# Mutations in a minibinder against an Immunity protein 63 domain

The starting design is an 83-residue minibinder with three helices. It lays its first helix across the target, the Immunity protein 63 domain-containing protein of Feifania hominis, with support from its N-terminal loop and third helix. All structures and binding effects described here are computed, not measured.

Target sequence: MKNEYYDIIEEYYRPLAEEFGLKLVYLEEQDPREGNPFLLVGKDFVIYFYTFDFVYMYYYEKNENGDYHRRDIANLIALSCTNRERAKVSRNLDDSKRIERFLILHALTLQNYWKSLLMGDRHWIAEFKRCRWNSERVEIDQDMIKILKPYLH

Starting design: MKKISSFSESMTTKEFQEEYMRVYELKMQIRKLVREIRKAKDDPEKVEELKKKALEVIEKFNDPEFREEVLEKFEKIVERIEQ

A model of the two together, with the target as the first chain:
Amino acid sequence: MKNEYYDIIEEYYRPLAEEFGLKLVYLEEQDPREGNPFLLVGKDFVIYFYTFDFVYMYYYEKNENGDYHRRDIANLIALSCTNRERAKVSRNLDDSKRIERFLILHALTLQNYWKSLLMGDRHWIAEFKRCRWNSERVEIDQDMIKILKPYLH
Amino acid sequence: MKKISSFSESMTTKEFQEEYMRVYELKMQIRKLVREIRKAKDDPEKVEELKKKALEVIEKFNDPEFREEVLEKFEKIVERIEQ
């Protein structure tokens, strides 16, 4: 019912969403084994956050053919953080709260270094493609398409 | 020492990046194995083979708290699949 990380998401992602004109959406857990996803919904993109055993971030958009395209951006964001963001998280949470720490770390790093991504700019894709750890896919699970359809036109 | 407090503030940026990618790759392997277990749920011998492979991956986590948490979640998922 309530997202396990609701308080952290509201504290760090609600203000982020408001700053960039994004809609924060909590999805009900469809399979409790898979975690409690939430979305940041932009005008023509959706960032899907999955928090089961790590923080995964999938950037979805539709291409010109109307097909869905997914980019796994968690690595792009996490590898952009500096000791500044890590220190700020450590002053607020102990090491045992690993998912919470990563959720905060990702929010701070998005705010500090990826404002253009949150604004809907696509220039970050060139950097994304240069890093071999980043992945993308065109064929999207039909269950995932059903989830995205209300938010991604 | 890094095994006890992975992702700590005391890590250099390079150390953090290396450990982050190592953990990420291990988690991706486990998620792939879980998907394979779901597909093979009607073949008990294949399921046991895949569970053994997943346990070998789980043992590679440097942080014992990460390792224990991943193991617990993996076991719960597999129990539900086998139901």
């Amino acid at each position: 019912m309530k997202n396990e990380y609701y308080d952290i998401i509201e504290e760090y992602y609600r203000p982020l969403a408001e700053e960039f004109g994004l809609k924060l959406v909590y999805l009900e857990e469809q399979d409790p084994r898979e975690g409690n996803p939430f979305l940041l919904v932009g005008k023509d993109f959706v960032i899907y956050f999955y928090t089961f055993d790590f923080v995964y971030m999938y950037y979805y958009e539709k291409n010109e053919n109307g097909d869905y395209h997914r980019r796994d951006i968690a690595n792009l964001i996490a590898l952009s953080c500096t000791n500044r963001e890590r220190a700020k998280v450590s002053r607020n949470l102990d090491d045992s709260k690993r998912i919470e720490r990563f959720l905060i770390l990702h929010a701070l790093t998005l705010q500090n270094y990826w404002k253009s991504l949150l604004m809907g700019d696509r220039h970050w894709i060139a950097e994304f493609k240069r890093c071999r750890w980043n992945s993308e896919r065109v064929e999207i699970d039909q269950d995932m398409i059903k989830i995205l359809k209300p938010y991604l036109h | 020492m890094k095994k006890i407090s992975s992702f700590s503030e005391s890590m250099t940026t390079k150390e953090f990046q290396e450990e982050y990618m190592r953990v990420y790759e291990l988690k991706m392997q486990i998620r792939k194995l879980v998907r394979e277990i779901r597909k093979a749920k009607d073949d008990p011998e294949k399921v046991e083979e895949l569970k053994k492979k997943a346990l070998e991956v789980i043992e590679k986590f440097n942080d014992p708290e990460f390792r224990e948490e991943v193991l617990e979640k993996f076991e719960k998922i597999v129990e539900r699949i086998e139901q």

On binder helix 1, Phe16 rests against target Cys81, Arg86, Phe102 and Leu105, while binder Tyr20, Tyr24 and Lys27 gather around target Phe54. The loop reaches target Arg86 and Ser90, and helix 3 meets target Phe52 and Arg98. Each variant mutates the best binder so far, called the template, and is compared with it.

## Methionine 11 to aspartate, isoleucine 77 to tyrosine

Met11, in the loop, hydrogen-bonds through its backbone to target Arg86, and binder Ile77 on helix 3 contacts target Phe52. Introduced into the template, aspartate and tyrosine at these positions produce a large loss in predicted binding. No reliable pose emerges, so the contacts cannot explain the loss, and neither mutation can be singled out.

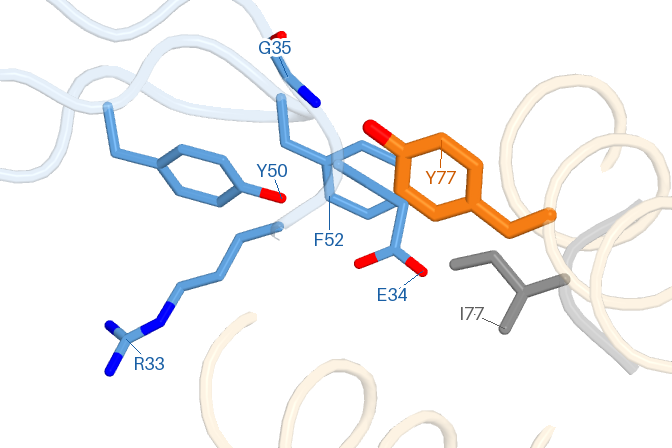
Isoleucine 77 to tyrosine, with the old side chain gray, the new one orange, and target residues including Glu34, Tyr50 and Phe52 blue. Dashes in these pictures mark polar contacts in a single prediction; the text counts only contacts that most of the models share.

## Phenylalanine 16 to tryptophan, isoleucine 77 to valine

Phe16 occupies the patch around target Cys81 and Phe102, and binder Ile77 touches target Phe52. What tryptophan and valine do to this binder is raise its predicted affinity, and the variant becomes the template. Trp16 contacts target Cys81, Arg86 and Phe102, Val77 keeps target Phe52, and binder Gln17 shifts from target Leu79 to Ala78. The larger ring may fill its patch better, but neither mutation is tested alone.

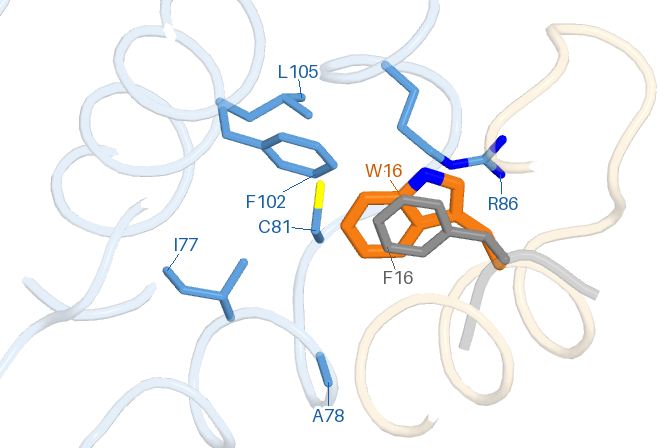
Phenylalanine 16 to tryptophan, with target Cys81, Arg86, Phe102 and Leu105.

## Serine 6 to arginine, glutamate 9 to glutamine

In the loop, Ser6 has no steady partner and Glu9 lies against target Ser90. The arginine and glutamine pair registers a steep fall in predicted affinity, and the binder cannot be placed with confidence. Both mutations make the loop more positive, which may be unfavorable near target Arg86 and Arg91.

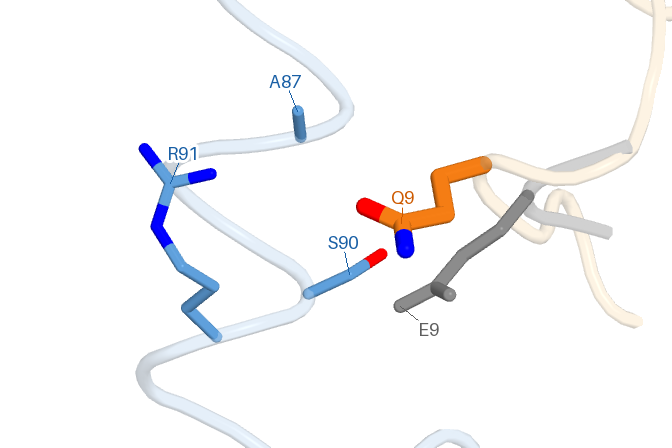
Glutamate 9 to glutamine, with target Ala87, Ser90 and Arg91.

## Arginine 31 to lysine

Arg31 on helix 1 lies against target Tyr50 and Tyr56. For lysine, the prediction is worse binding. Lys31 hydrogen-bonds to target Tyr58 but leaves both original rings. Since the charge is unchanged, arginine's flat guanidinium group probably matters as a packing surface.

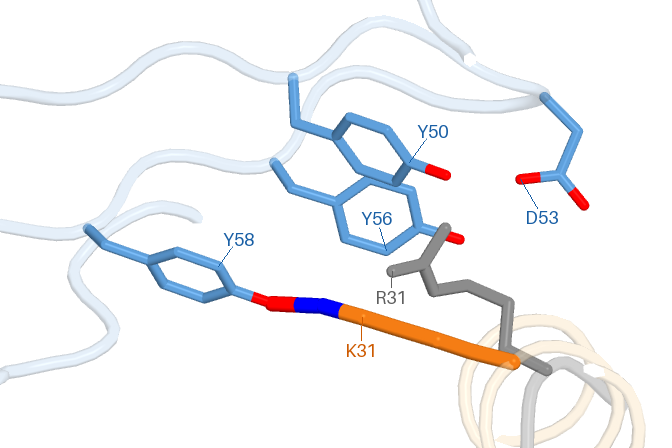
Arginine 31 to lysine, with target Tyr50, Tyr56 and Tyr58.

## Glutamine 17 to tryptophan

Gln17 on helix 1 touches target Ala78 and hydrogen-bonds to its backbone. According to the structural model, tryptophan here greatly decreases binding. The pose is uncertain, but a bulky ring plausibly cannot reproduce the slim amide's close approach to the target helix.

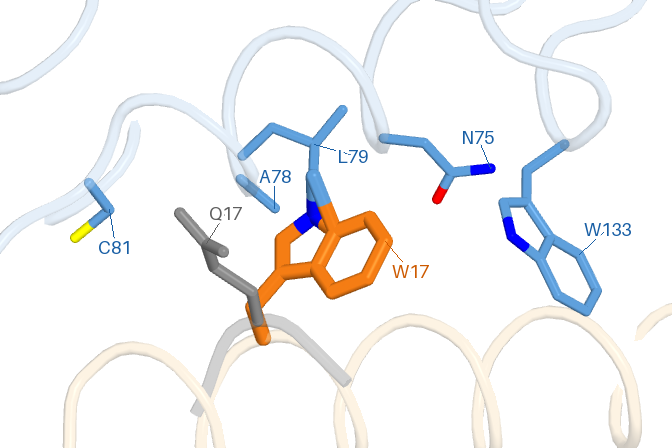
Glutamine 17 to tryptophan, with target Ala78, Leu79 and Trp133.

## Tyrosine 20 to lysine

Tyr20 on helix 1 sits among target Phe54, Ala74, Ile77, Ala78 and Phe102 and hydrogen-bonds to His106. Placed in the template, lysine produces a large loss in predicted binding. No dependable complex results. A likely cause is the exchange of a well-packed ring for a charge in a mostly nonpolar pocket.

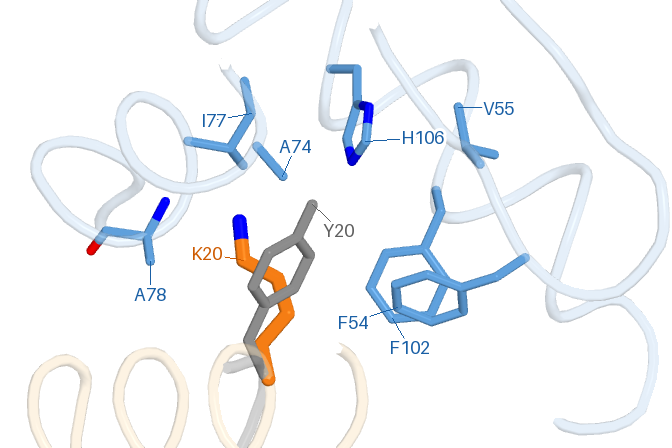
Tyrosine 20 to lysine, laid onto the template's pose, with target Phe54, Ala78, Phe102 and His106.

## Phenylalanine 66 to tyrosine

Phe66 on helix 3 leans on target Arg98. The effect of tyrosine is to raise predicted affinity, and it is carried forward. Tyr66 keeps the same contact, while binder Arg80 loses both a salt bridge to target Asp31 and a like-charge approach to Arg33. The added hydroxyl has no evident partner in this complex, so the contacts do not clearly explain the gain.

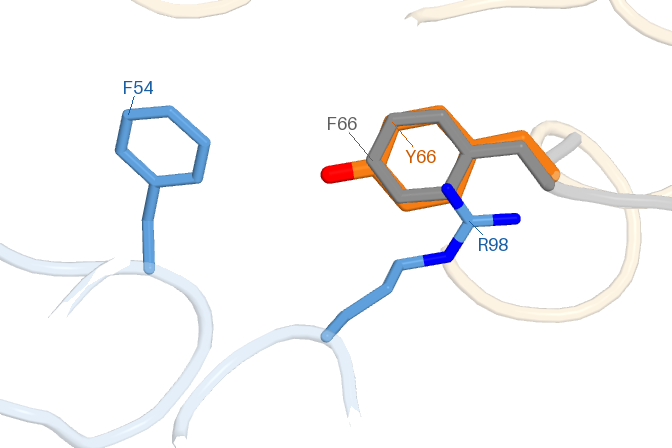
Phenylalanine 66 to tyrosine, with target Phe54 and Arg98.

## Glutamate 25 to phenylalanine, arginine 80 to histidine

Glu25 on helix 1 hydrogen-bonds to target Trp133, and Arg80 on helix 3 forms a salt bridge with target Glu34. With phenylalanine and histidine, predicted affinity stays about level, and the template is retained. Phe25 rests on target Trp133 and His80 on target Arg33, while binder Arg38 takes over the salt bridge. The new contacts may simply offset those lost.

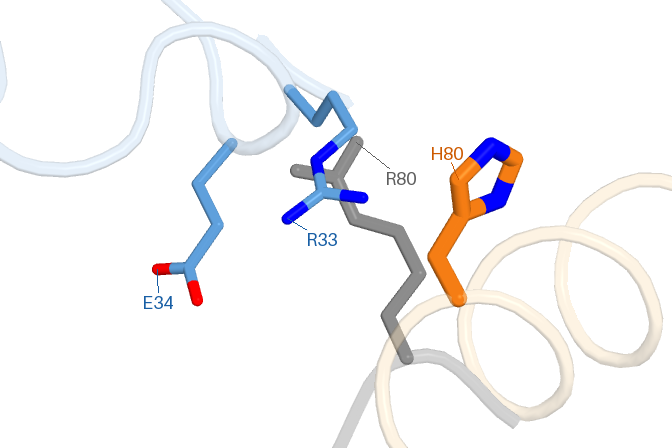
Arginine 80 to histidine, with target Arg33 and Glu34.

## Threonine 13 to glutamine

Thr13, early in helix 1, hydrogen-bonds to target Arg86. For glutamine, the computed verdict is weaker binding. Gln13 bonds to the backbone of target Cys81 instead, and binder Tyr20 trades target Ala74 and Ile77 for Asn75. The longer side chain may nudge the helix out of its preferred seat.

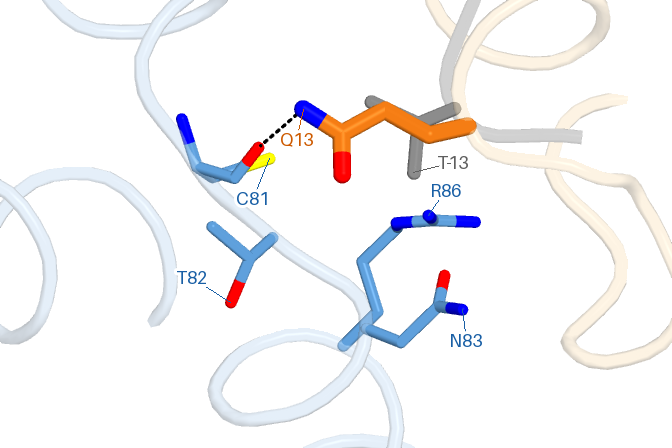
Threonine 13 to glutamine, with target Cys81, Asn83 and Arg86.

## Glutamate 75 to leucine

Glu75 on binder helix 3 has no lasting target contact. In the model, leucine leaves binding essentially unaffected and is not kept. Leu75 also finds no partner, consistent with a position outside the interface.

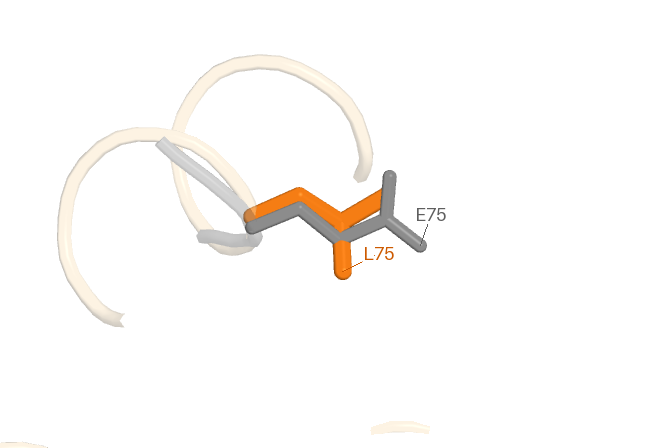
Glutamate 75 to leucine, with no target residue near enough to draw.

## Isoleucine 37 to methionine

Ile37 lies on helix 1 but does not steadily engage the target. Introduced into the template, methionine produces no appreciable change in predicted binding and is set aside. Met37 likewise stays off the target, and the loss of binder Arg80's salt bridge to target Glu34 appears to cost little.

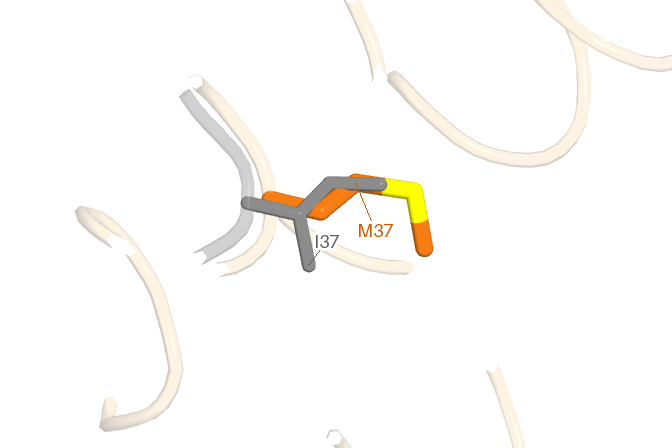
Isoleucine 37 to methionine, with no target residue in drawing range.

## Tryptophan 16 to methionine

In the template, Trp16 covers target Cys81, Arg86 and Leu105. What methionine does here is sharply lower predicted affinity. No trustworthy pose remains. Since phenylalanine and tryptophan both support a defined interface, this site probably needs a broad, rigid ring more than hydrophobicity alone.

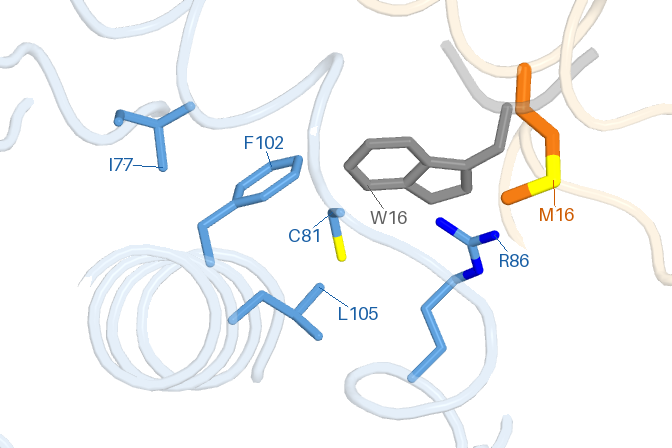
Tryptophan 16 to methionine, with target Cys81, Arg86, Phe102 and Leu105.

## Lysine 27 to leucine

Lys27 on helix 1 lies along target Asp53 and Phe54 and hydrogen-bonds to the Asp53 backbone. Leucine registers a rise in predicted affinity and joins the template. Leu27 keeps both packing partners. Binder Tyr66 now bonds to the target Asp53 backbone and touches Phe102, and binder Asp63 forms a salt bridge with target Arg98. Leucine probably suits the aromatic neighborhood and frees the backbone site for the tyrosine hydroxyl.

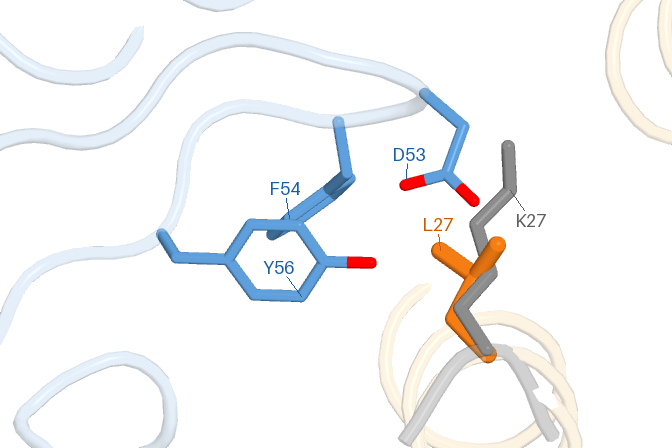
Lysine 27 to leucine, with target Asp53, Phe54 and Tyr56.

## Glutamate 9 to serine

Glu9 rests the loop against target Ala87 and Ser90. For serine, the prediction is poorer binding. Ser9 only grazes target Ser90 and Arg101, and the hydrogen bonds from binder Met11 to target Arg86 and from binder Gln17 to target Ala78 disappear. Glutamate's length or charge may hold the loop in place.

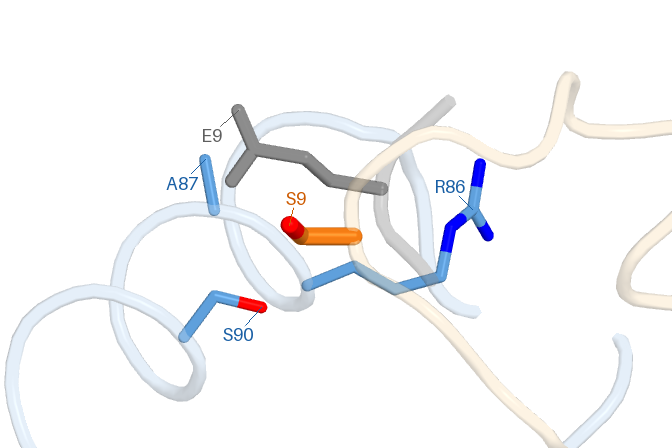
Glutamate 9 to serine, with target Arg86, Ala87 and Ser90.

## Leucine 27 to methionine

Leu27 contacts target Asp53 and Phe54. According to the model, methionine decreases binding. Met27 also reaches target Tyr56, but binder Tyr66 leaves target Phe102 and binder Lys73 loses its bond to the target Phe52 backbone. The longer chain may gain local contact at the expense of helix 3.

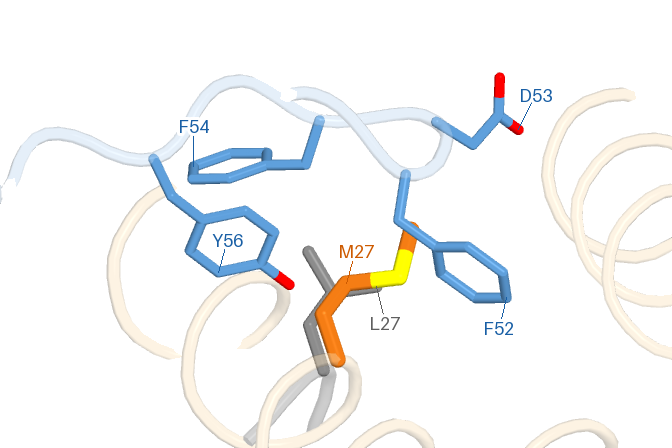
Leucine 27 to methionine, with target Phe52, Asp53, Phe54 and Tyr56.

## Arginine 80 to tyrosine

Arg80 now only brushes target Arg33 and Glu34. Placed in the template, tyrosine produces no clear change in predicted binding and is not adopted. Tyr80 lies against target Asp31, Pro32 and Arg33, suggesting that extra packing on this peripheral loop is worth little.

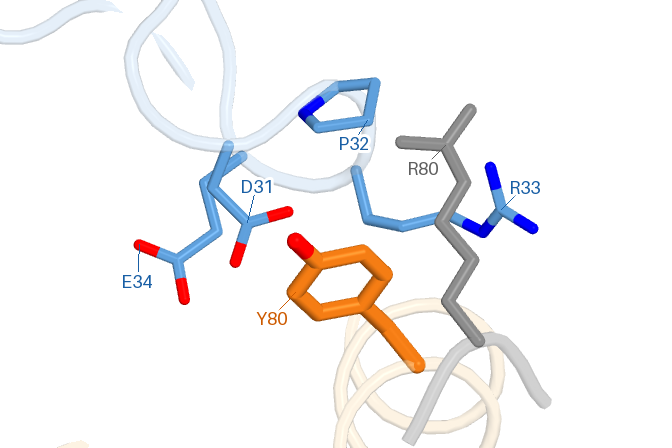
Arginine 80 to tyrosine, with target Asp31, Pro32, Arg33 and Glu34.

## Glutamate 9 to serine, lysine 76 to glycine

Glu9 contacts target Ala87 and Ser90, whereas Lys76 on helix 3 has no regular partner. The joint effect of serine and glycine is to lower predicted affinity. Ser9 skims target Ser90, Gly76 stays unengaged, and binder Met11 and Gln17 again lose their hydrogen bonds. The resemblance to the serine-only variant suggests that position 9 accounts for much of the loss.

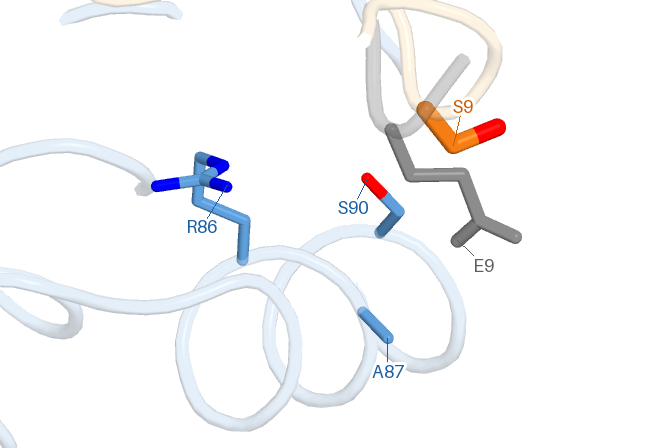
Glutamate 9 to serine, beside target Arg86, Ala87 and Ser90.

## Valine 57 to isoleucine, arginine 80 to tyrosine

Val57 on binder helix 2 makes no steady target contact, and Arg80 has only glancing contact with target Arg33 and Glu34. With isoleucine and tyrosine, predicted affinity is roughly flat, and the template stands. Ile57 remains off the interface and Tyr80 meets target Pro32 and Arg33, again with no apparent benefit.

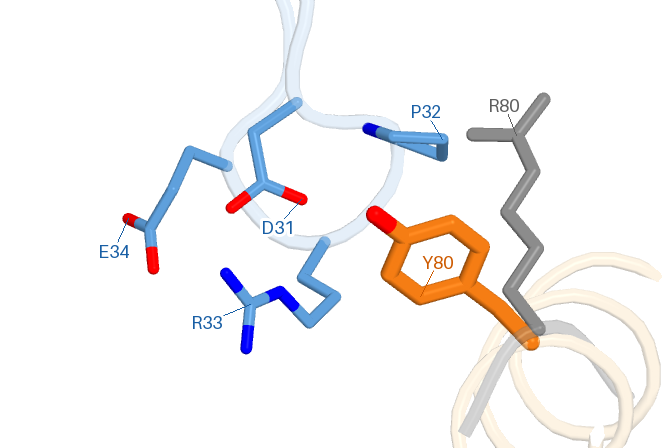
Arginine 80 to tyrosine, beside target Asp31, Pro32, Arg33 and Glu34.

## The final design

The best design carries phenylalanine 16 to tryptophan, lysine 27 to leucine, phenylalanine 66 to tyrosine and isoleucine 77 to valine. It is predicted to bind far better than the starting design, with a confidently modelled interface.

Final sequence: MKKISSFSESMTTKEWQEEYMRVYELLMQIRKLVREIRKAKDDPEKVEELKKKALEVIEKFNDPEYREEVLEKFEKVVERIEQ

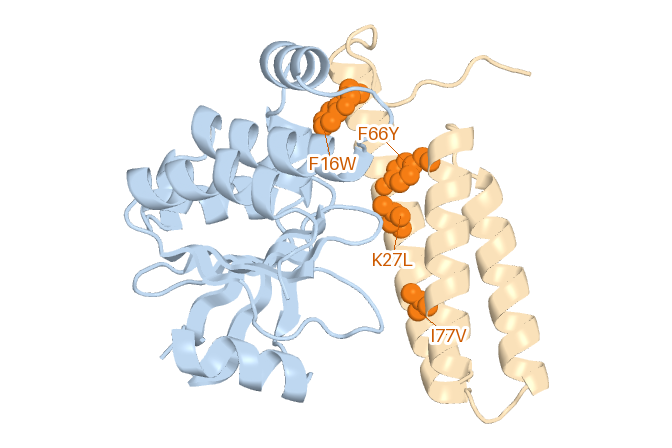
The final complex, with the target pale blue, the binder pale orange and the side chains that differ from the start as orange spheres.

## What this target wants from a binder

The predictions favor an interface carried by helix 1. They prefer a large aromatic residue at binder position 16 against target Cys81 and Arg86, tyrosine at 20 in the pocket by target Phe54 and His106, leucine at 27 beside target Phe54, and arginine at 31 across target Tyr50 and Tyr56. Binder Tyr24 also packs in this region but was not varied. The binder's polar Thr13 and Gln17 supply hydrogen bonds, and its Glu9 appears to steady the loop. On helix 3, the models favor tyrosine at 66, reaching target Arg98 and the Asp53 backbone, and accept a small aliphatic residue at 77 against target Phe52.

The predictions disfavor replacing the rings at binder positions 16 and 20 with flexible chains, enlarging 13 or 17, shortening 9, and probably making the N-terminal loop more positive. The mutations tried at 25, 37, 57, 75 and 80 offer little expected gain, even where they add contacts.